# A two-helix minibinder on a CBS domain-containing protein

The surface covered by this binder is a largely nonpolar stretch of helix and loop, with a tryptophan to one side and acidic residues along its rim. It belongs to a CBS domain-containing protein from Myxococcota, and the 64-residue minibinder lays two helices across it.

Target sequence: MSESSDTIAEIMSVDLVTVTEEQRLSHVRQLMSEHKIHHVPVVRDGACIGLISSTDLMRVNWGDLYSQTEAVTDALLDTVSIRDAMQEDLRVIHRDTSVVEAARLFADGMYHSLPVVDDDDRLVGMLTTTDLLRYLLRFAPGA

Starting binder sequence: NKEKLKELEEKIQYLRKAGQMWRDYALYGAENEKEREKAMRISKRSKAAVDRLAREYERLKAQQ

Folding the sequences together gives this model.
């Protein structure tokens, strides 16, 4: 009963790497590489206004992201603004959402990462499939 | 120098290709006006980047 009421705030990633619209798309690629992450929120005044994924970078480079030198790749990326590359039709999830409800949302495979917001729509975390898996492992036999 | 000229050639080649692909998407692939306008903006920025890099290439080539 109480276990089913755990919220995503308790398991989400809170050490966030973010960007603003004014930064370069090549900077997003660099952050993803440096931090070993696949999604970077775009923020404006504390609110999440977009999300950039590794897939979004692949689309910008027409599927050819890793077949070029970094210099060529970054030149291609920098012709596309963060605003034009980001996913604007965001799905967000509230920090007080239960882990079970979040897991149901992820179960169909449409999402691998979602921005977590508070009551003021401020970005407070990211929920990933890895976060959910780590939560489940807390209850695995022999763990 | 020679290594910088080669890098510029590679950037120009791929930016021209990417710019044409964005233009073609705007004309034939875009599903709505917002996507068409976005693709056209990116295509124009690619062309501007190619023009800038081509001028840099010619300046550097003239120094050799």
């Amino acid at each position: 009963m109480s276990e089913s009421s755990d919220t995503i705030a308790e398991i989400m990633s809170v050490d966030l790497v973010t960007v603003t619209e004014e930064q370069r798309l090549s900077h997003v690629r660099q952050l993803m590489s440096e931090h070993k992450i696949h999604h970077v929120p775009v923020v404006r005044d504390g609110a999440c206004i977009g999300l950039i994924s590794s897939t979004d970078l692949m689309r910008v480079n027409w599927g050819d992201l890793y077949s070029q030198t970094e210099a060529v790749t970054d030149a291609l990326l920098d012709t596309v603004s963060i605003r034009d590359a980001m996913q604007e039709d965001l799905r967000v999830i509230h920090r007080d959402t239960s882990v079970v409800e979040a897991a149901r949302l992820f179960a169909d495979g449409m999402y691998h990462s979602l921005p977590v917001v508070d009551d003021d729509d401020r970005l407070v975390g990211m929920l990933t499939t890895t976060d959910l898996l780590r939560y489940l492992l807390r209850f695995a036999p022999g763990a | 120098n020679k290594e910088k000229l080669k890098e510029l050639e590679e950037k120009i080649q791929y930016l021209r290709k990417a710019g044409q692909m964005w233009r073609d998407y705007a004309l034939y692939g875009a599903e709505n006006e917002k996507e068409r306008e976005k693709a056209m903006r990116i295509s124009k920025r690619s062309k501007a980047a190619v023009d800038r890099l081509a001028r840099e290439y010619e300046r550097l080539k003239a120094q050799q």

All structures and binding effects described here are computed predictions, not measurements.

The binder's first helix runs along the target's Ala71, Val72, Ala75 and Leu76 and reaches the loop residue Trp62. Its second helix meets the target's Val80, Asp84 and Glu88. Every mutation is in the binder, and each variant is built from and compared with the running best, initially the starting design.

## The nonpolar helix and its neighbouring loops

The first variant changes leucine 15 to phenylalanine and lysine 34 to threonine. The leucine rests on the target's Leu76, and the lysine forms a salt bridge with its Glu88. With these swapped in, the design ends up a far weaker binder in prediction. No reliable bound arrangement emerges, so crowding by the ring and loss of the charge pair both remain possible causes.

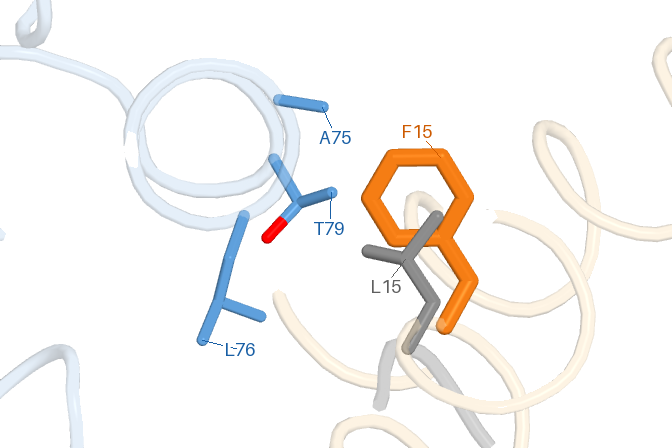
Leucine 15 to phenylalanine, with the old side chain gray, the new one orange, and the target's Ala75, Leu76 and Thr79 blue. These views use one predicted model apiece and draw its polar contacts as dashes; the discussion ignores those that don't recur across predictions.

Binder Tyr14 lies against the target's Gln68, Val72 and Leu76. If you change tyrosine 14 to histidine, predicted binding goes up, and this variant becomes the running best. Histidine keeps the same partners, while binder Glu7 gains contact with target Ala71 and binder Leu15 with target Ala75. The smaller ring may let the helix settle closer.

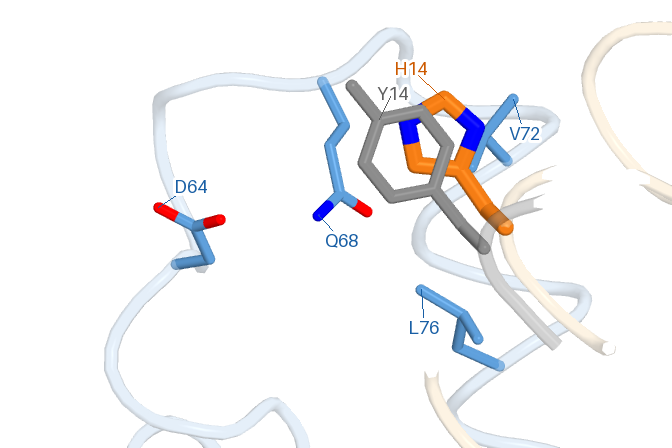
Tyrosine 14 to histidine, among the target's Asp64, Gln68, Val72 and Leu76.

Next come glutamate 10 to glutamine and leucine 15 to serine. The glutamate grazes the target's Thr69 and Val72, while the leucine covers its Ala75 and Leu76. The thing to know about this pair is that it greatly weakens the modelled interaction. The binder finds no dependable placement, plausibly because a small polar serine covers a nonpolar patch poorly, though the two mutations are not separated here.

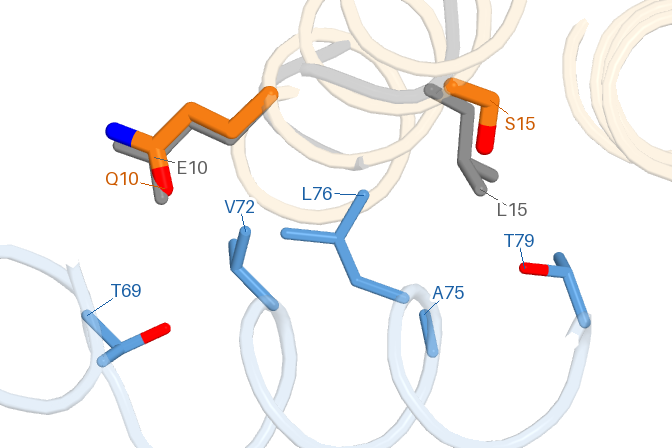
Leucine 15 to serine and glutamate 10 to glutamine, overlaid on the earlier design's pose near target Thr69, Val72, Ala75 and Leu76.

Another variant takes lysine 11 to tryptophan and tyrosine 25 to methionine. The lysine lies along the target's Ala71, Val72 and Ala75, and the tyrosine meets its Trp62. Swap these in and the expected result is a much weaker binder, with no trustworthy bound structure. An indole may be too bulky at position 11, or position 25 may miss its aromatic ring.

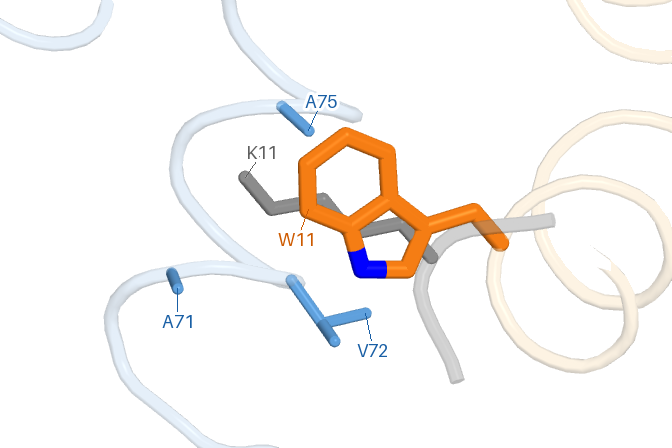
Lysine 11 to tryptophan, facing the target's Ala71, Val72 and Ala75.

## The rim around target Thr79 and Asp84

Binder Ile42 sits on the target's Thr79 and Val80. On changing isoleucine 42 to asparagine, predicted binding stays about level, and the mutation is not kept. Asparagine still touches Val80. Binder Lys38 trades its hydrogen bond to the target's Asp84 backbone for a salt bridge with Glu88, and binder Trp22 loses target Val60. These gains and losses may roughly cancel.

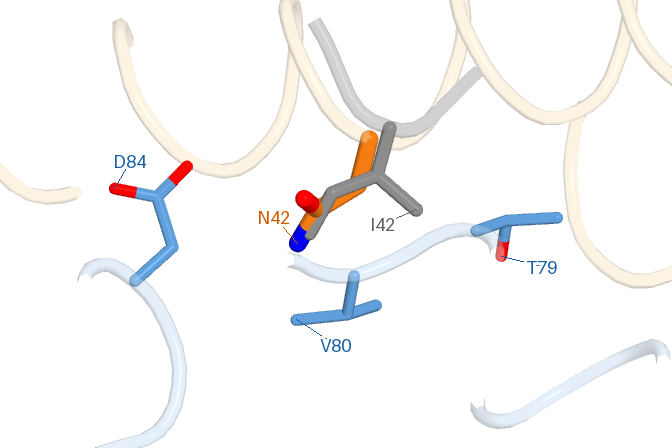
Isoleucine 42 to asparagine, beside the target's Thr79, Val80 and Asp84.

Glutamate 10 to leucine is then paired with arginine 45 to serine. The glutamate only brushes the target's Thr69 and Val72, whereas the arginine leans on its Thr79 and forms a salt bridge with its Asp84. This pair strengthens the computed interaction, and both mutations join the running best. Ser45 stays against Thr79 and hydrogen-bonds to its backbone, Leu10 skims Val72, and binder Glu7 leaves target Ala71. A short hydrogen bond may serve better than an exposed, flexible salt bridge, but the less polar residue at position 10 could also contribute.

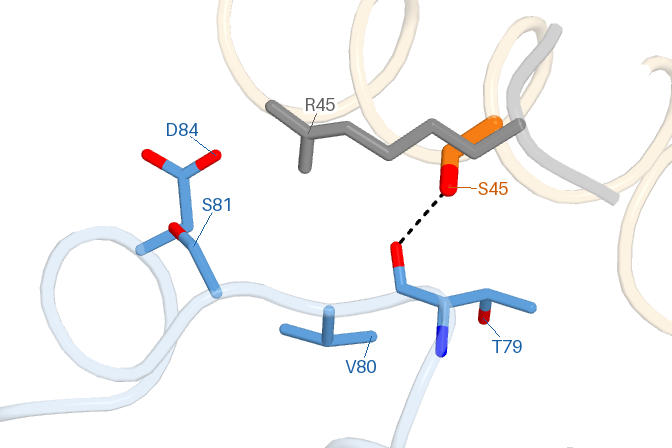
Arginine 45 to serine, with the target's Thr79, Val80, Ser81 and Asp84.

Binder Lys38 lies against the target's Asp84 and hydrogen-bonds to its backbone. Change lysine 38 to leucine and the design ends up a far weaker predicted binder, with no well-defined position on the target. Leucine's side chain offers neither a hydrogen-bond donor nor a positive charge, which probably matters beside this acidic rim.

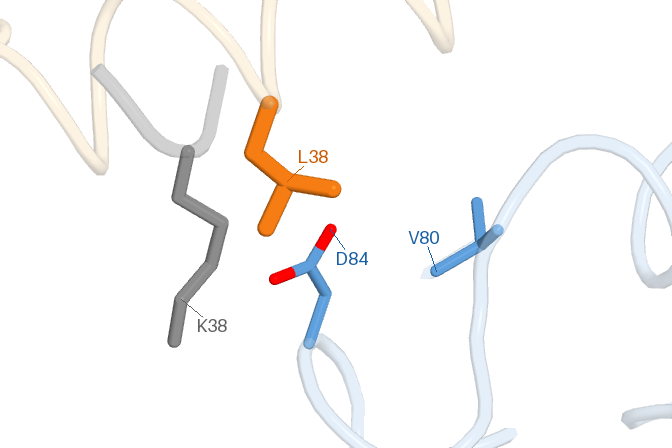
Lysine 38 to leucine, near the target's Val80 and Asp84.

## The face from target Val72 to Trp62

The next variant combines lysine 11 to tyrosine with leucine 15 to valine. The lysine contacts the target's Ala71, Val72 and Ala75, and the leucine its Leu76. If you make both mutations, predicted binding falls steeply, and the complex cannot be modelled with confidence. The ring may crowd the target helix, or the shorter valine may leave a gap.

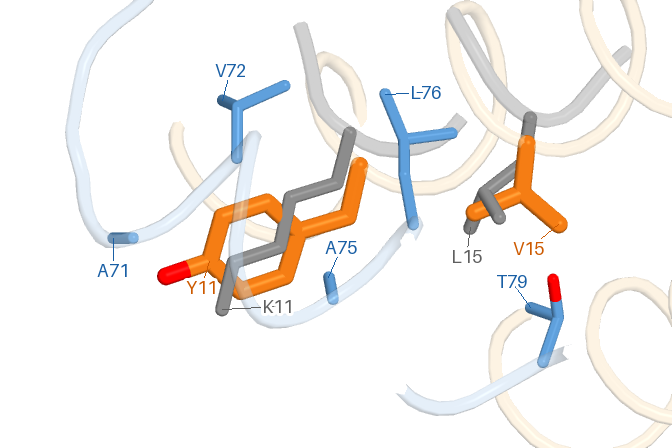
Lysine 11 to tyrosine and leucine 15 to valine, along the target's Ala71, Val72, Ala75 and Leu76.

Leucine 10 to phenylalanine comes with methionine 21 to alanine. The leucine hardly reaches the target's Val72, and the methionine rests against its Trp62. Together the mutations greatly weaken the modelled interaction. Yet Phe10 now presses on Val72 and Ala21 still meets Trp62, so the contacts alone do not explain the loss. Alanine may simply bury less of the indole.

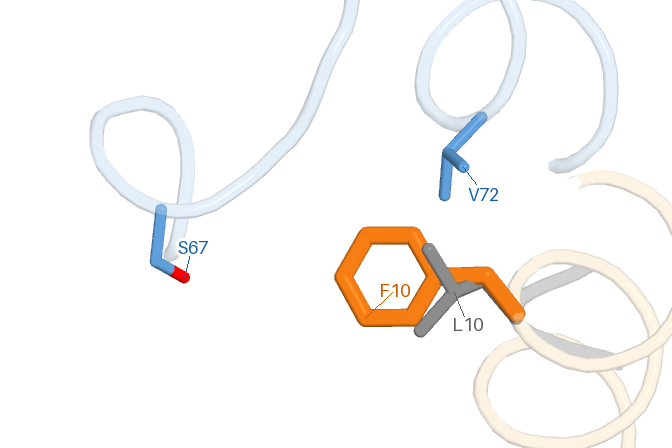
Leucine 10 to phenylalanine, beside the target's Ser67 and Val72.

Leucine 15 to phenylalanine and methionine 21 to phenylalanine replace side chains that touch the target's Leu76 and Trp62, respectively. With both rings swapped in, the binder is expected to be much weaker, and its placement becomes uncertain. Either site may lack room for a rigid ring, however well its chemistry matches a nonpolar partner.

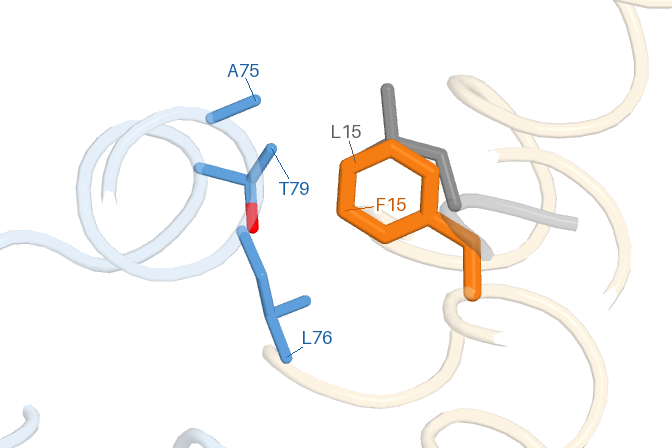
Leucine 15 to phenylalanine, against the target's Ala75, Leu76 and Thr79.

Leucine 15 to serine is now made alone, replacing the side chain that rests on target Leu76. Predicted binding goes down sharply, and no convincing complex forms. This mutation is therefore sufficient for a large loss, probably because it removes hydrocarbon from the middle of the nonpolar face.

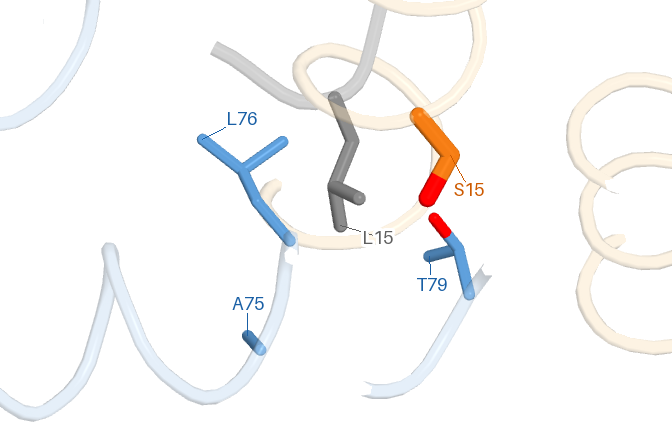
Leucine 15 to serine, opposite the target's Ala75, Leu76 and Thr79.

Leucine 15 to valine, also alone, alters the same contact with target Leu76. This mutation leaves the predicted interaction essentially unchanged and is not carried forward. Val15 touches the target's Ala75 and Leu76, and binder Glu7 regains target Ala71. A medium aliphatic side chain apparently suffices here. The earlier loss with lysine 11 to tyrosine thus points to the tyrosine, alone or in combination with valine.

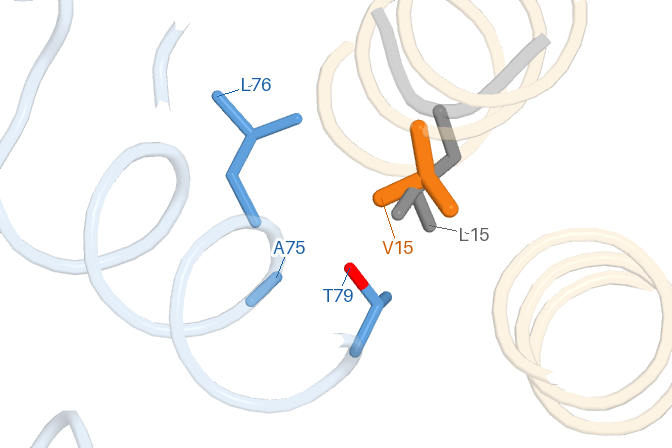
Leucine 15 to valine, by the target's Ala75, Leu76 and Thr79.

Lysine 11 to valine is paired with tyrosine 25 to tryptophan. The lysine spans the target's Ala71, Val72 and Ala75, and the tyrosine lies on its Trp62. Swap these in and the design ends up a stronger predicted binder, so both enter the running best. Val11 contacts Ala71 and Val72, and Trp25 stays with Trp62. Binder Glu7 and Leu10 settle onto target Ala71 and Val72, respectively, while binder His14 loses target Leu76. Compact valine may fit where the helices approach closely, and the larger ring may cover more of Trp62, but neither mutation can be credited alone.

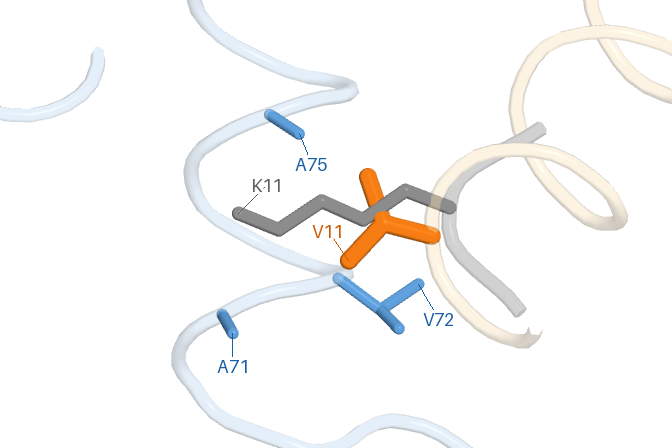
Lysine 11 to valine, facing the target's Ala71, Val72 and Ala75.

## Between target Val60 and Thr79

Alanine 18 to arginine is made with lysine 44 to asparagine. The alanine just brushes the target's Leu76, and the lysine has no consistent partner. If you make this pair, predicted binding goes down, although Arg18 lies against the target's Val60 and Asn61 and hydrogen-bonds to Asn61, Thr79 and the backbone of Leu76. The binder shifts: its Val11, His14 and Leu15 gain target Ala75, Leu76 and Thr79, respectively, while its Glu7 and Val11 lose Ala71 and its Leu10 loses Val72. Making room for arginine may cost more than the new bonds return.

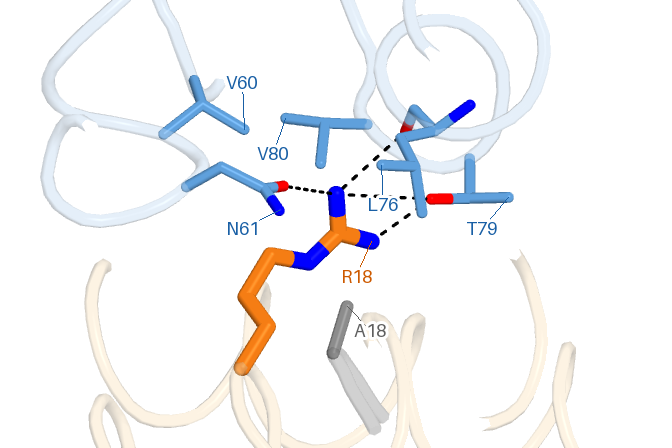
Alanine 18 to arginine, among the target's Val60, Asn61, Leu76 and Thr79.

Alanine 18 to arginine is also combined with arginine 23 to tyrosine. The alanine again starts at the edge of target Leu76, and binder Arg23 makes no lasting contact with the target. This pair weakens the computed interaction as well. Arg18 finds the same partners, and the binder shifts with the same gains, while its Glu7 and Val11 lose target Ala71 and its His14 loses target Val72. The shared arginine is the likely cause, though it is never tested alone.

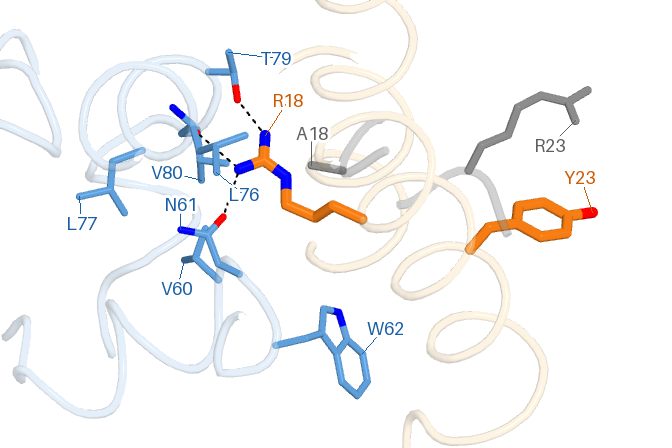
Alanine 18 to arginine and arginine 23 to tyrosine, with the target's Val60, Asn61, Trp62, Leu76 and Thr79.

Tryptophan 22 to asparagine accompanies serine 46 to alanine. The tryptophan covers the target's Val60 and Trp62, while the serine grazes its Thr79. With these swapped in, the binder ends up far weaker in prediction and has no reliable seat on the target. Asparagine probably cannot replace the indole's broad nonpolar surface.

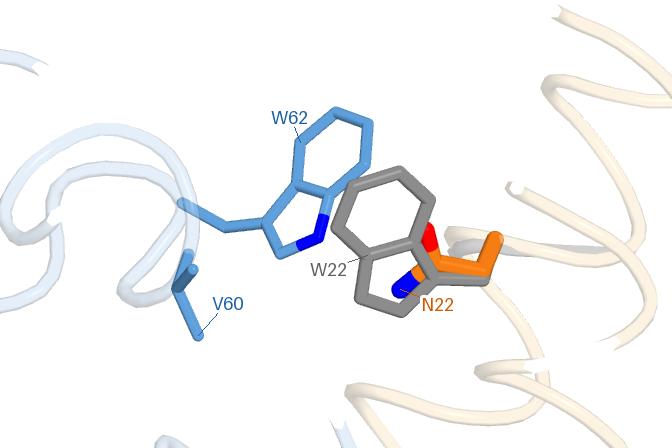
Tryptophan 22 to asparagine, overlaid on the earlier design's pose beside target Val60 and Trp62.

Serine 46 to alanine, on its own, changes only the light contact with target Thr79. Predicted binding stays about the same, and the running best is retained. Ala46 sits more fully against Thr79 without evident benefit. Its neutrality suggests that the preceding loss comes from removing binder Trp22.

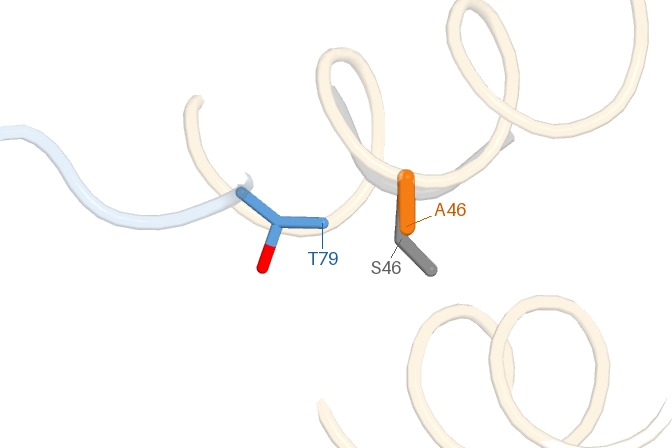
Serine 46 to alanine, next to the target's Thr79.

## The whole interface

The best design overall carries glutamate 10 to leucine, lysine 11 to valine, tyrosine 14 to histidine, tyrosine 25 to tryptophan and arginine 45 to serine. Its predicted binding is far better than the starting design's, and its interface is modelled with confidence.

Final binder sequence: NKEKLKELELVIQHLRKAGQMWRDWALYGAENEKEREKAMRISKSSKAAVDRLAREYERLKAQQ

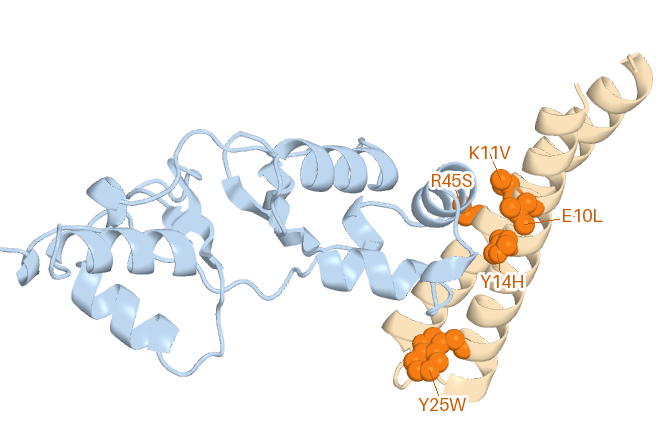
The final complex, with the target pale blue, the binder pale orange and the side chains that differ from the start as orange spheres.

Along the target helix from Ala71 to Leu76, the predictions favor binder side chains of modest size: leucine at 10, valine at 11, histidine at 14, and leucine or valine at 15. Around the target's Val60 and Trp62 they favor broad nonpolar cover from binder Met21, Trp22 and Trp25. At the rim, the favored design has Lys38 and Ser45 hydrogen-bonding to the target's backbone, Arg41 pairing with target Asp84, and Ile42 on target Val80, where asparagine is also tolerated. The preferences at positions 10, 11, 21, 22, 25 and 45 rest on paired mutations.

The predictions argue most directly against serine at binder position 15 and leucine in place of Lys38. With less certainty, they also discourage aromatic rings at 11 or 15, arginine at 18, and smaller side chains around the target's Trp62.